# Side-chain swaps in a minibinder against CheW

The binder covered a surface of the archaeal chemotaxis protein CheW formed by strands and neighboring helical segments, where nonpolar side chains lay among charged groups and exposed backbone. The binder was a 66-residue design with two helices, the first of which made most of the contacts.

Target sequence: MATYSVEAQAAPEEEGHAFSAPVQTQSRIRTKGAGTIQVVEFILGNELFAIDLFDTREVITQTEVTPLPSTPSYLKGIIDLRGMITTIIDLKDLMHITTEASGKNKSRIIVLDRSITDKPIGILVDDVFSVTTYSQEDIDKDNTASQKSHRDILGVIRKKAKVVGEKDKSGLIVWLDIRTMITKIESDL

Starting binder: SRRAREARRILYDHLSRQISLYQAYDKYIDENEGSLSGEERRRAKALFDRLMDQIDREYEEKIAAL

Every structure and every effect on binding described here was computed, and none was measured. Each candidate was made from the running best and compared with it, beginning with the starting binder. Swaps always refer to binder positions.

## R9F and S16I

Both swaps fell on the first helix, where R9 rested against target Q26 and S16 only grazed target V131. The pair came out behind in the prediction, and the candidate could not be placed reliably on CheW. Greasy side chains may have suited this partly polar edge poorly, although the two effects could not be separated.

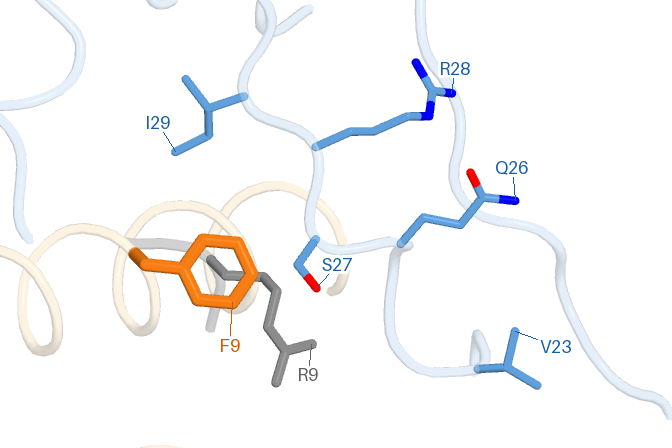
R9F near target Q26, R28 and I29, with the old side chain in gray, the new one in orange and target residues in blue. In every panel, a dashed line is a polar contact in that particular model; the discussion ignores those that don't recur across predictions.

## R17K and I19L

Binder R17 had no lasting contact with CheW, while I19 lay against the target's strand residues V128 and S130. Together the swaps were computed to be unfavorable, leaving the binding position uncertain. Both preserved the general chemistry, but leucine branches farther from the backbone than isoleucine and may have fitted the strand less well. A contribution from R17K could not be excluded.

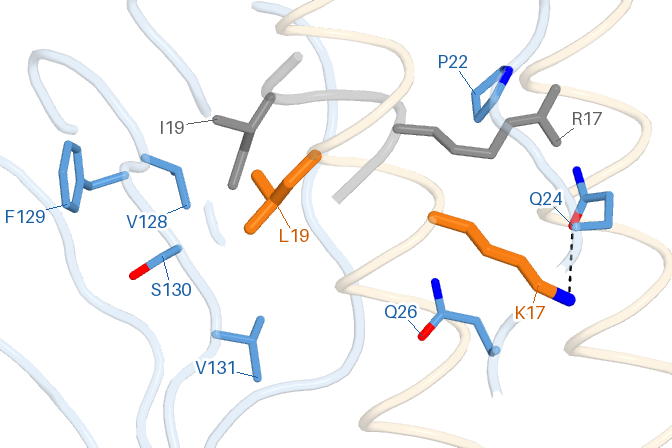
I19L and R17K with nearby target residues, including V128, F129, S130 and V131.

## Y22R and E60Q

Y22 leaned on target V59, T61 and R108, and E60, on the binder's second helix, formed a salt bridge with target R82. This candidate came out behind in the prediction and had no dependable docking arrangement. An arginine at 22 could have been repelled by target R108, and a neutral glutamine at 60 could not keep the salt bridge. Either might have explained the loss.

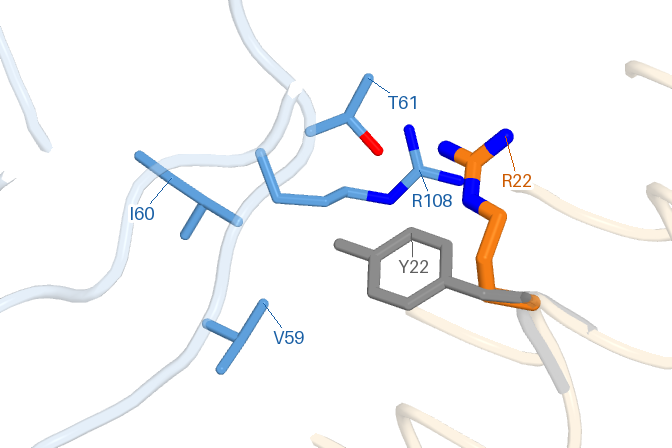
Y22R, laid onto the earlier design's pose, beside target V59, I60, T61 and R108.

## Y12L and D30Q

The ring of Y12 sat against target I29, Q38, L53 and V131, whereas D30 just reached target K104 and K106. The combination was computed to be unfavorable, and no trustworthy complex emerged. It removed both a broad aromatic face from a mostly nonpolar patch and a negative charge from beside the lysines, so the cause remained ambiguous.

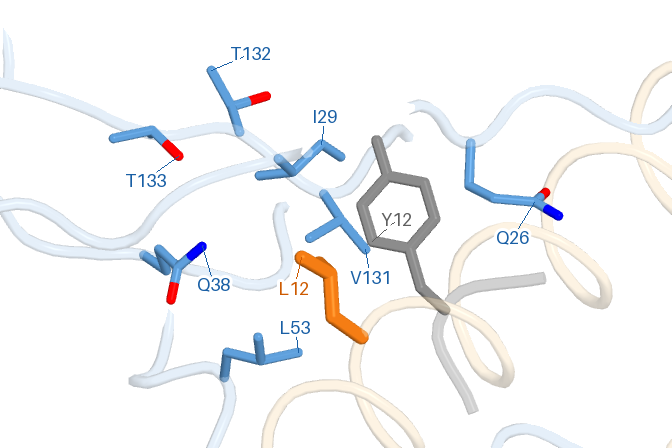
Y12L among target I29, Q38, L53 and V131.

## K62F

K62, near the end of the second helix, made no regular contact with the target. Phenylalanine there came out level in the prediction, and the starting binder remained the running best. The new ring found no partner either, which probably explained the indifference. The binder shifted and its R8 met target Q38, without a net benefit.

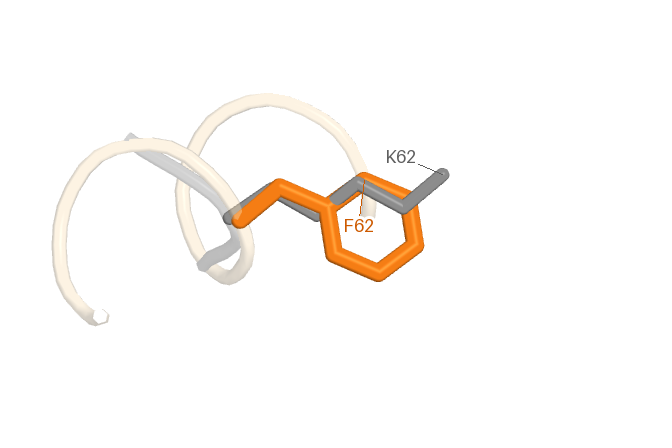
K62F, with the old binder laid onto the new pose and no target residue close enough to draw.

## L15F

L15, on the first helix, touched target L53 and E58. The swap was computed to be about neutral and was not kept. In a shifted pose, the ring reached target V40, L53, T56, R57, E58, V59 and V131, and binder F48 met target T61. The site evidently had room for a larger nonpolar group, but wider contact did not improve the predicted binding.

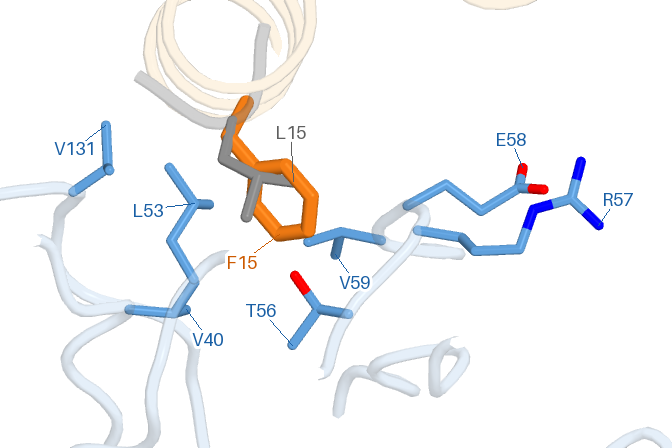
L15F surrounded by target V40, L53, T56, R57, E58, V59 and V131.

## Q23L

Binder Q23 made a hydrogen bond to the backbone of target F129. With leucine in its place, the design came out behind in the prediction and its placement became doubtful. Leucine has no polar group to offer a strand's backbone, so the lost hydrogen bond was the likely cause.

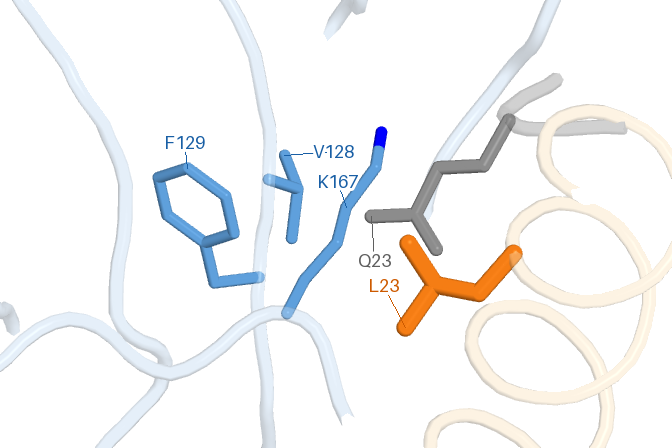
Q23L next to target V128, F129 and K167.

## I19F

This candidate changed only I19, the binder residue resting on target V128 and S130. Phenylalanine was computed to be unfavorable, with no convincing bound arrangement. Taken with the earlier candidate containing I19L, this suggested that the strand suited isoleucine's compact, branched shape and that hydrophobicity alone was not enough.

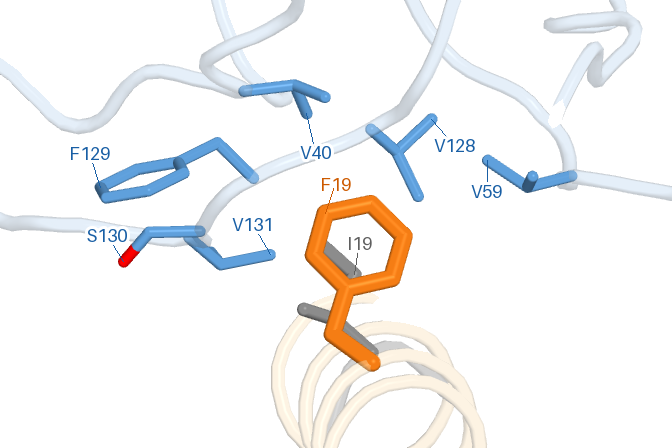
I19F near target V59, V128, F129, S130 and V131.

## Y12F and S16T

Y12 occupied the patch of target I29, Q38, L53 and V131, and S16, a helical turn away, brushed target V131. The pair came out ahead in the prediction and became the running best. The binder shifted, with F12 against target Q38, L53, V131 and T132, and T16 lightly touching target Q24 and V131. Keeping the ring while shedding its hydroxyl may have suited the mostly nonpolar patch, but threonine's extra methyl could also have helped, and neither swap was tested alone.

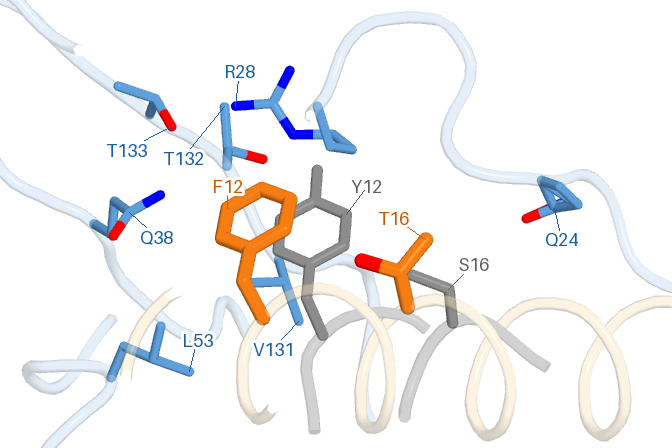
Y12F and S16T near target Q24, Q38, L53, V131 and T132.

## F12T

The binder's F12 now lay on target Q38, L53, V131 and T132. Threonine was computed to be strongly unfavorable, and the model no longer settled on a credible complex. A short polar side chain presumably left uncovered the surface that the ring had filled.

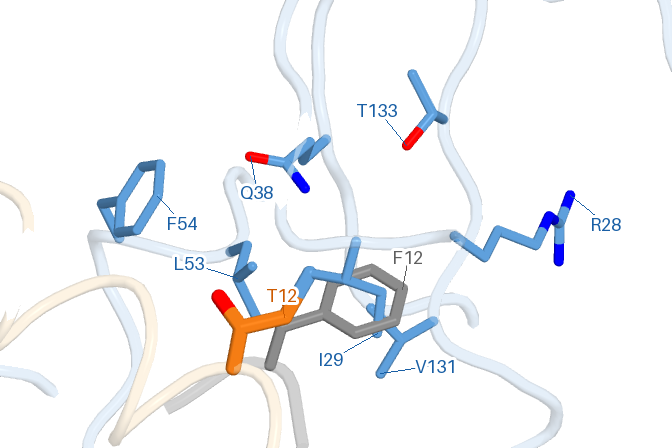
F12T facing target I29, Q38, L53 and V131.

## R8T

In the running best, R8 hydrogen-bonded to target Q38 and lay against target F54. Shortening it to threonine put the candidate behind in the prediction, with no secure placement on CheW. Arginine combines a long stem that can lie on a ring with a polar tip, and threonine probably lacked the reach for either role.

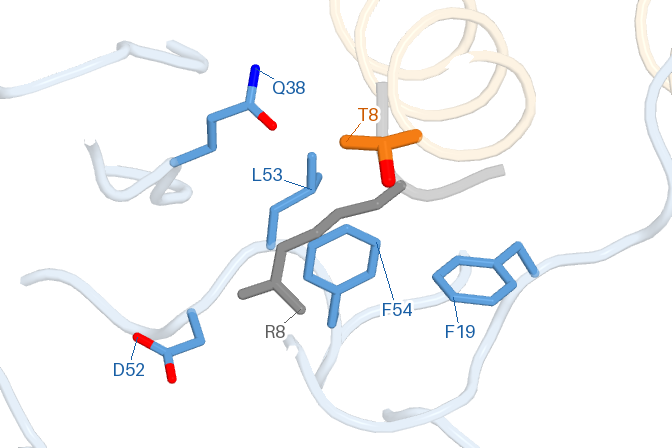
R8T near target Q38, D52, L53 and F54.

## L47E

L47, on the second helix, touched F19 in the target's N-terminal region. Glutamate was computed to be favorable and was carried forward alongside Y12F and S16T. E47 still lay against target F19, while the pose shifted and binder S20 lost contact with target P22. These contacts did not explain the gain.

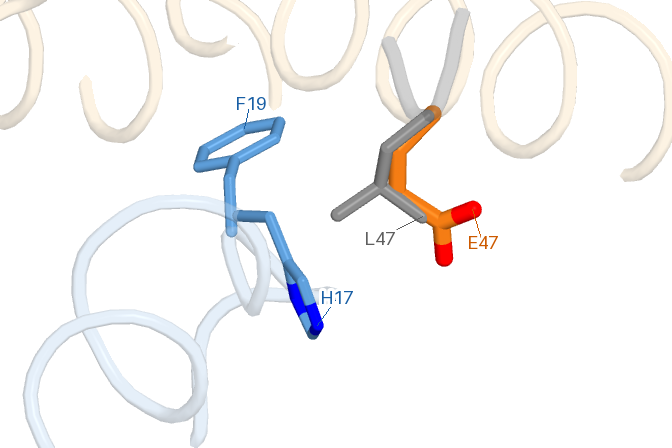
L47E beside target H17 and F19.

## Q54E

Q54, also on the second helix, had no persistent partner on CheW. The prediction put glutamate about even with it, so the running best stood. E54 likewise stayed clear of the target, probably leaving its charge little to act on. Elsewhere, binder D30 gained a contact with target K104.

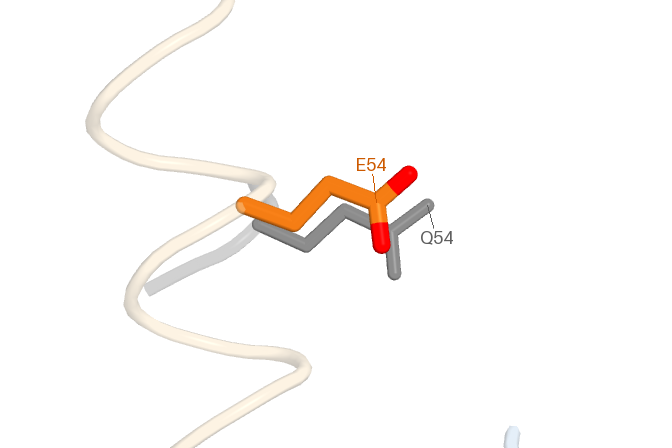
Q54E, with no target residue near enough to be drawn.

## F12A

This swap replaced the binder ring that covered target Q38, L53, V131 and T132. Alanine came out behind in the prediction. It touched only target I29, which again suggested that the patch needed a broad side chain. Alanine cost less than threonine had, perhaps because it is nonpolar and more comfortable in a helix.

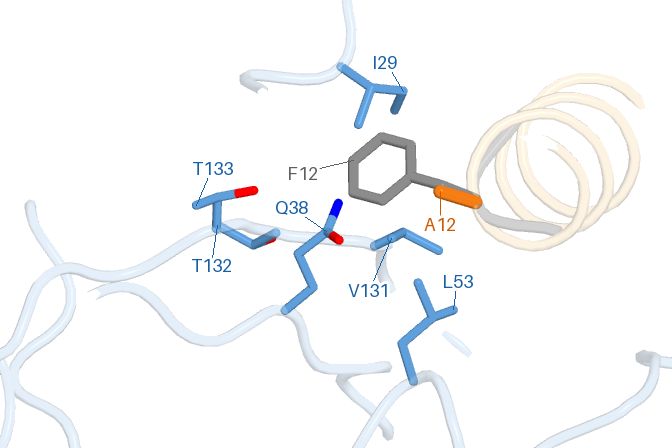
F12A opposite target I29, Q38, L53, V131 and T132.

## Y22M

At this stage binder Y22 rested on target V59 and R108 and hydrogen-bonded to the backbone of target V128. Methionine came out far ahead in the prediction and joined the running best. M22 gave up the hydrogen bond and lay along target V59, I60, T61 and R108. Its flexible, nonpolar chain probably followed this stretch of strand more easily than a rigid ring could.

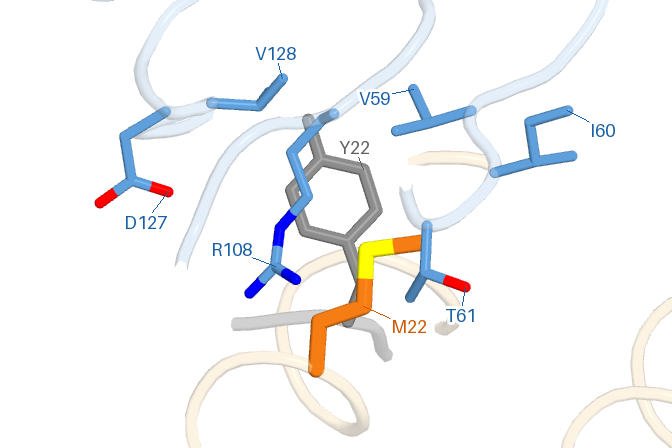
Y22M against target V59, I60, T61 and R108.

## M22Y and D30E

M22 was nestled against target V59, I60, T61 and R108, and D30 had only a glancing contact with target K106. The two swaps together were computed to be highly unfavorable. The restored tyrosine touched the same residues as methionine and hydrogen-bonded to the backbone of target V59, I60 and T61. E30 met target K104, and binder F12 lost a contact it had acquired with target I29. Since Y22M alone had brought a large predicted gain, reversing it was the likelier cause despite the added hydrogen bonds, though D30E was never isolated.

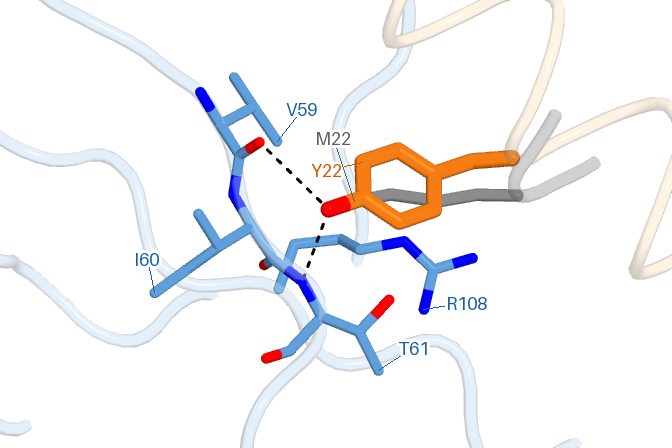
M22Y alongside target V59, I60, T61 and R108.

## F48I

From the second helix, binder F48 reached target T61. Isoleucine left the design behind in the prediction. I48 lost that contact and merely skimmed target F19, so the shorter side chain seemed unable to span the gap.

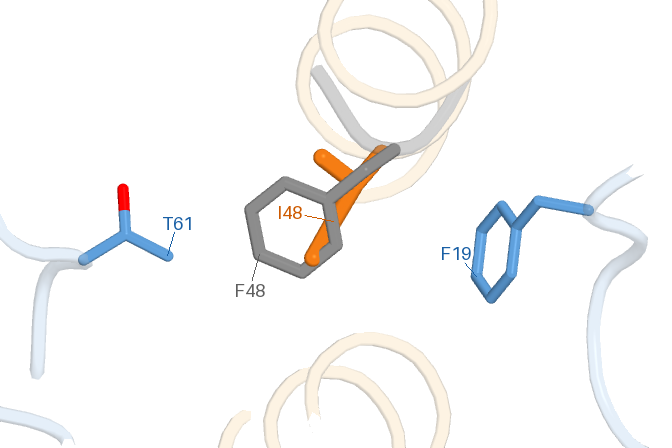
F48I near target F19 and T61.

## Y25H

Y25, on the first helix, had no consistent target contact. Histidine was computed to make little difference and was not adopted. In a shifted pose, H25 touched and hydrogen-bonded to target Y4, while binder F12 lost target I29. That gain and loss may have offset each other.

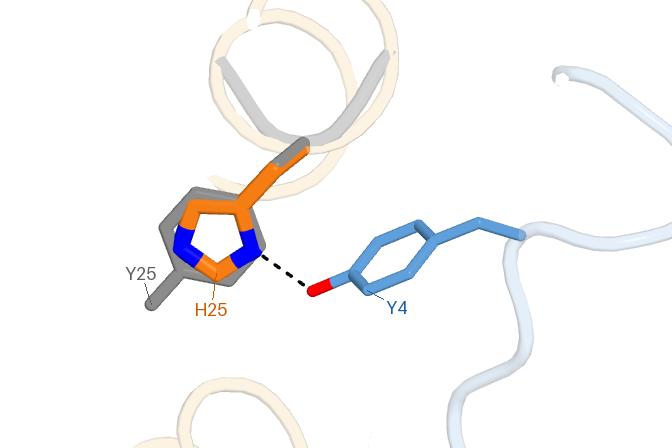
Y25H beside target Y4, with the old binder laid onto the new pose.

## The resulting design and what CheW asked of it

The best design overall carried Y12F, S16T, Y22M and L47E. It came out far ahead of the starting binder in the prediction, and its interface was modelled with confidence.

Final binder: SRRAREARRILFDHLTRQISLMQAYDKYIDENEGSLSGEERRRAKAEFDRLMDQIDREYEEKIAAL

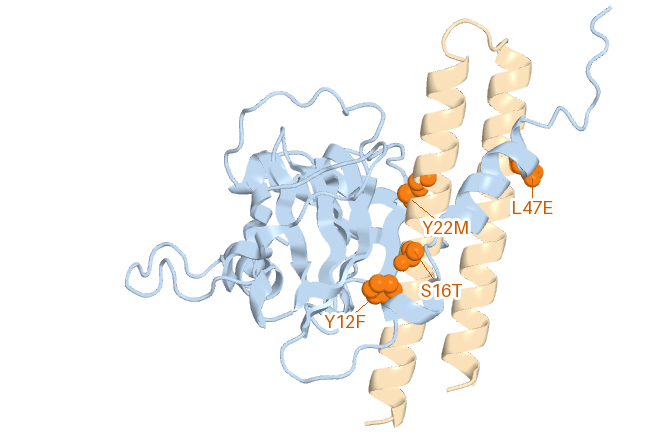
The whole final complex, with CheW in pale blue, the binder in pale orange and side chains that differ from the start as orange spheres.

The predictions favored a mainly nonpolar stripe along the binder's first helix. Position 12 called for an aromatic ring over target I29, Q38, L53, V131 and T132, and position 22 for a flexible methionine along target V59 to T61 and R108. Between them, isoleucine at 19 suited target V128 and S130, while position 15 accepted leucine or phenylalanine near target L53. On the second helix, phenylalanine at 48 supplied the reach to target T61, and glutamate was preferred to leucine at 47 for reasons that stayed unclear.

Around that stripe, the predictions favored a long arginine at 8 for target Q38 and F54, and glutamine at 23 for the backbone of target F129. Binder Q18 hydrogen-bonded to the backbone of target V59, and binder D26 formed a salt bridge with target R108, although neither was varied.

The computed results argued against small residues at 12, threonine at 8, phenylalanine at 19, tyrosine at 22, leucine at 23 and isoleucine at 48. Swaps at 54 and 62, away from the target, changed little. Extra contacts or hydrogen bonds were not enough by themselves, and the predictions seemed instead to favor side chains whose shape matched the patch beneath them.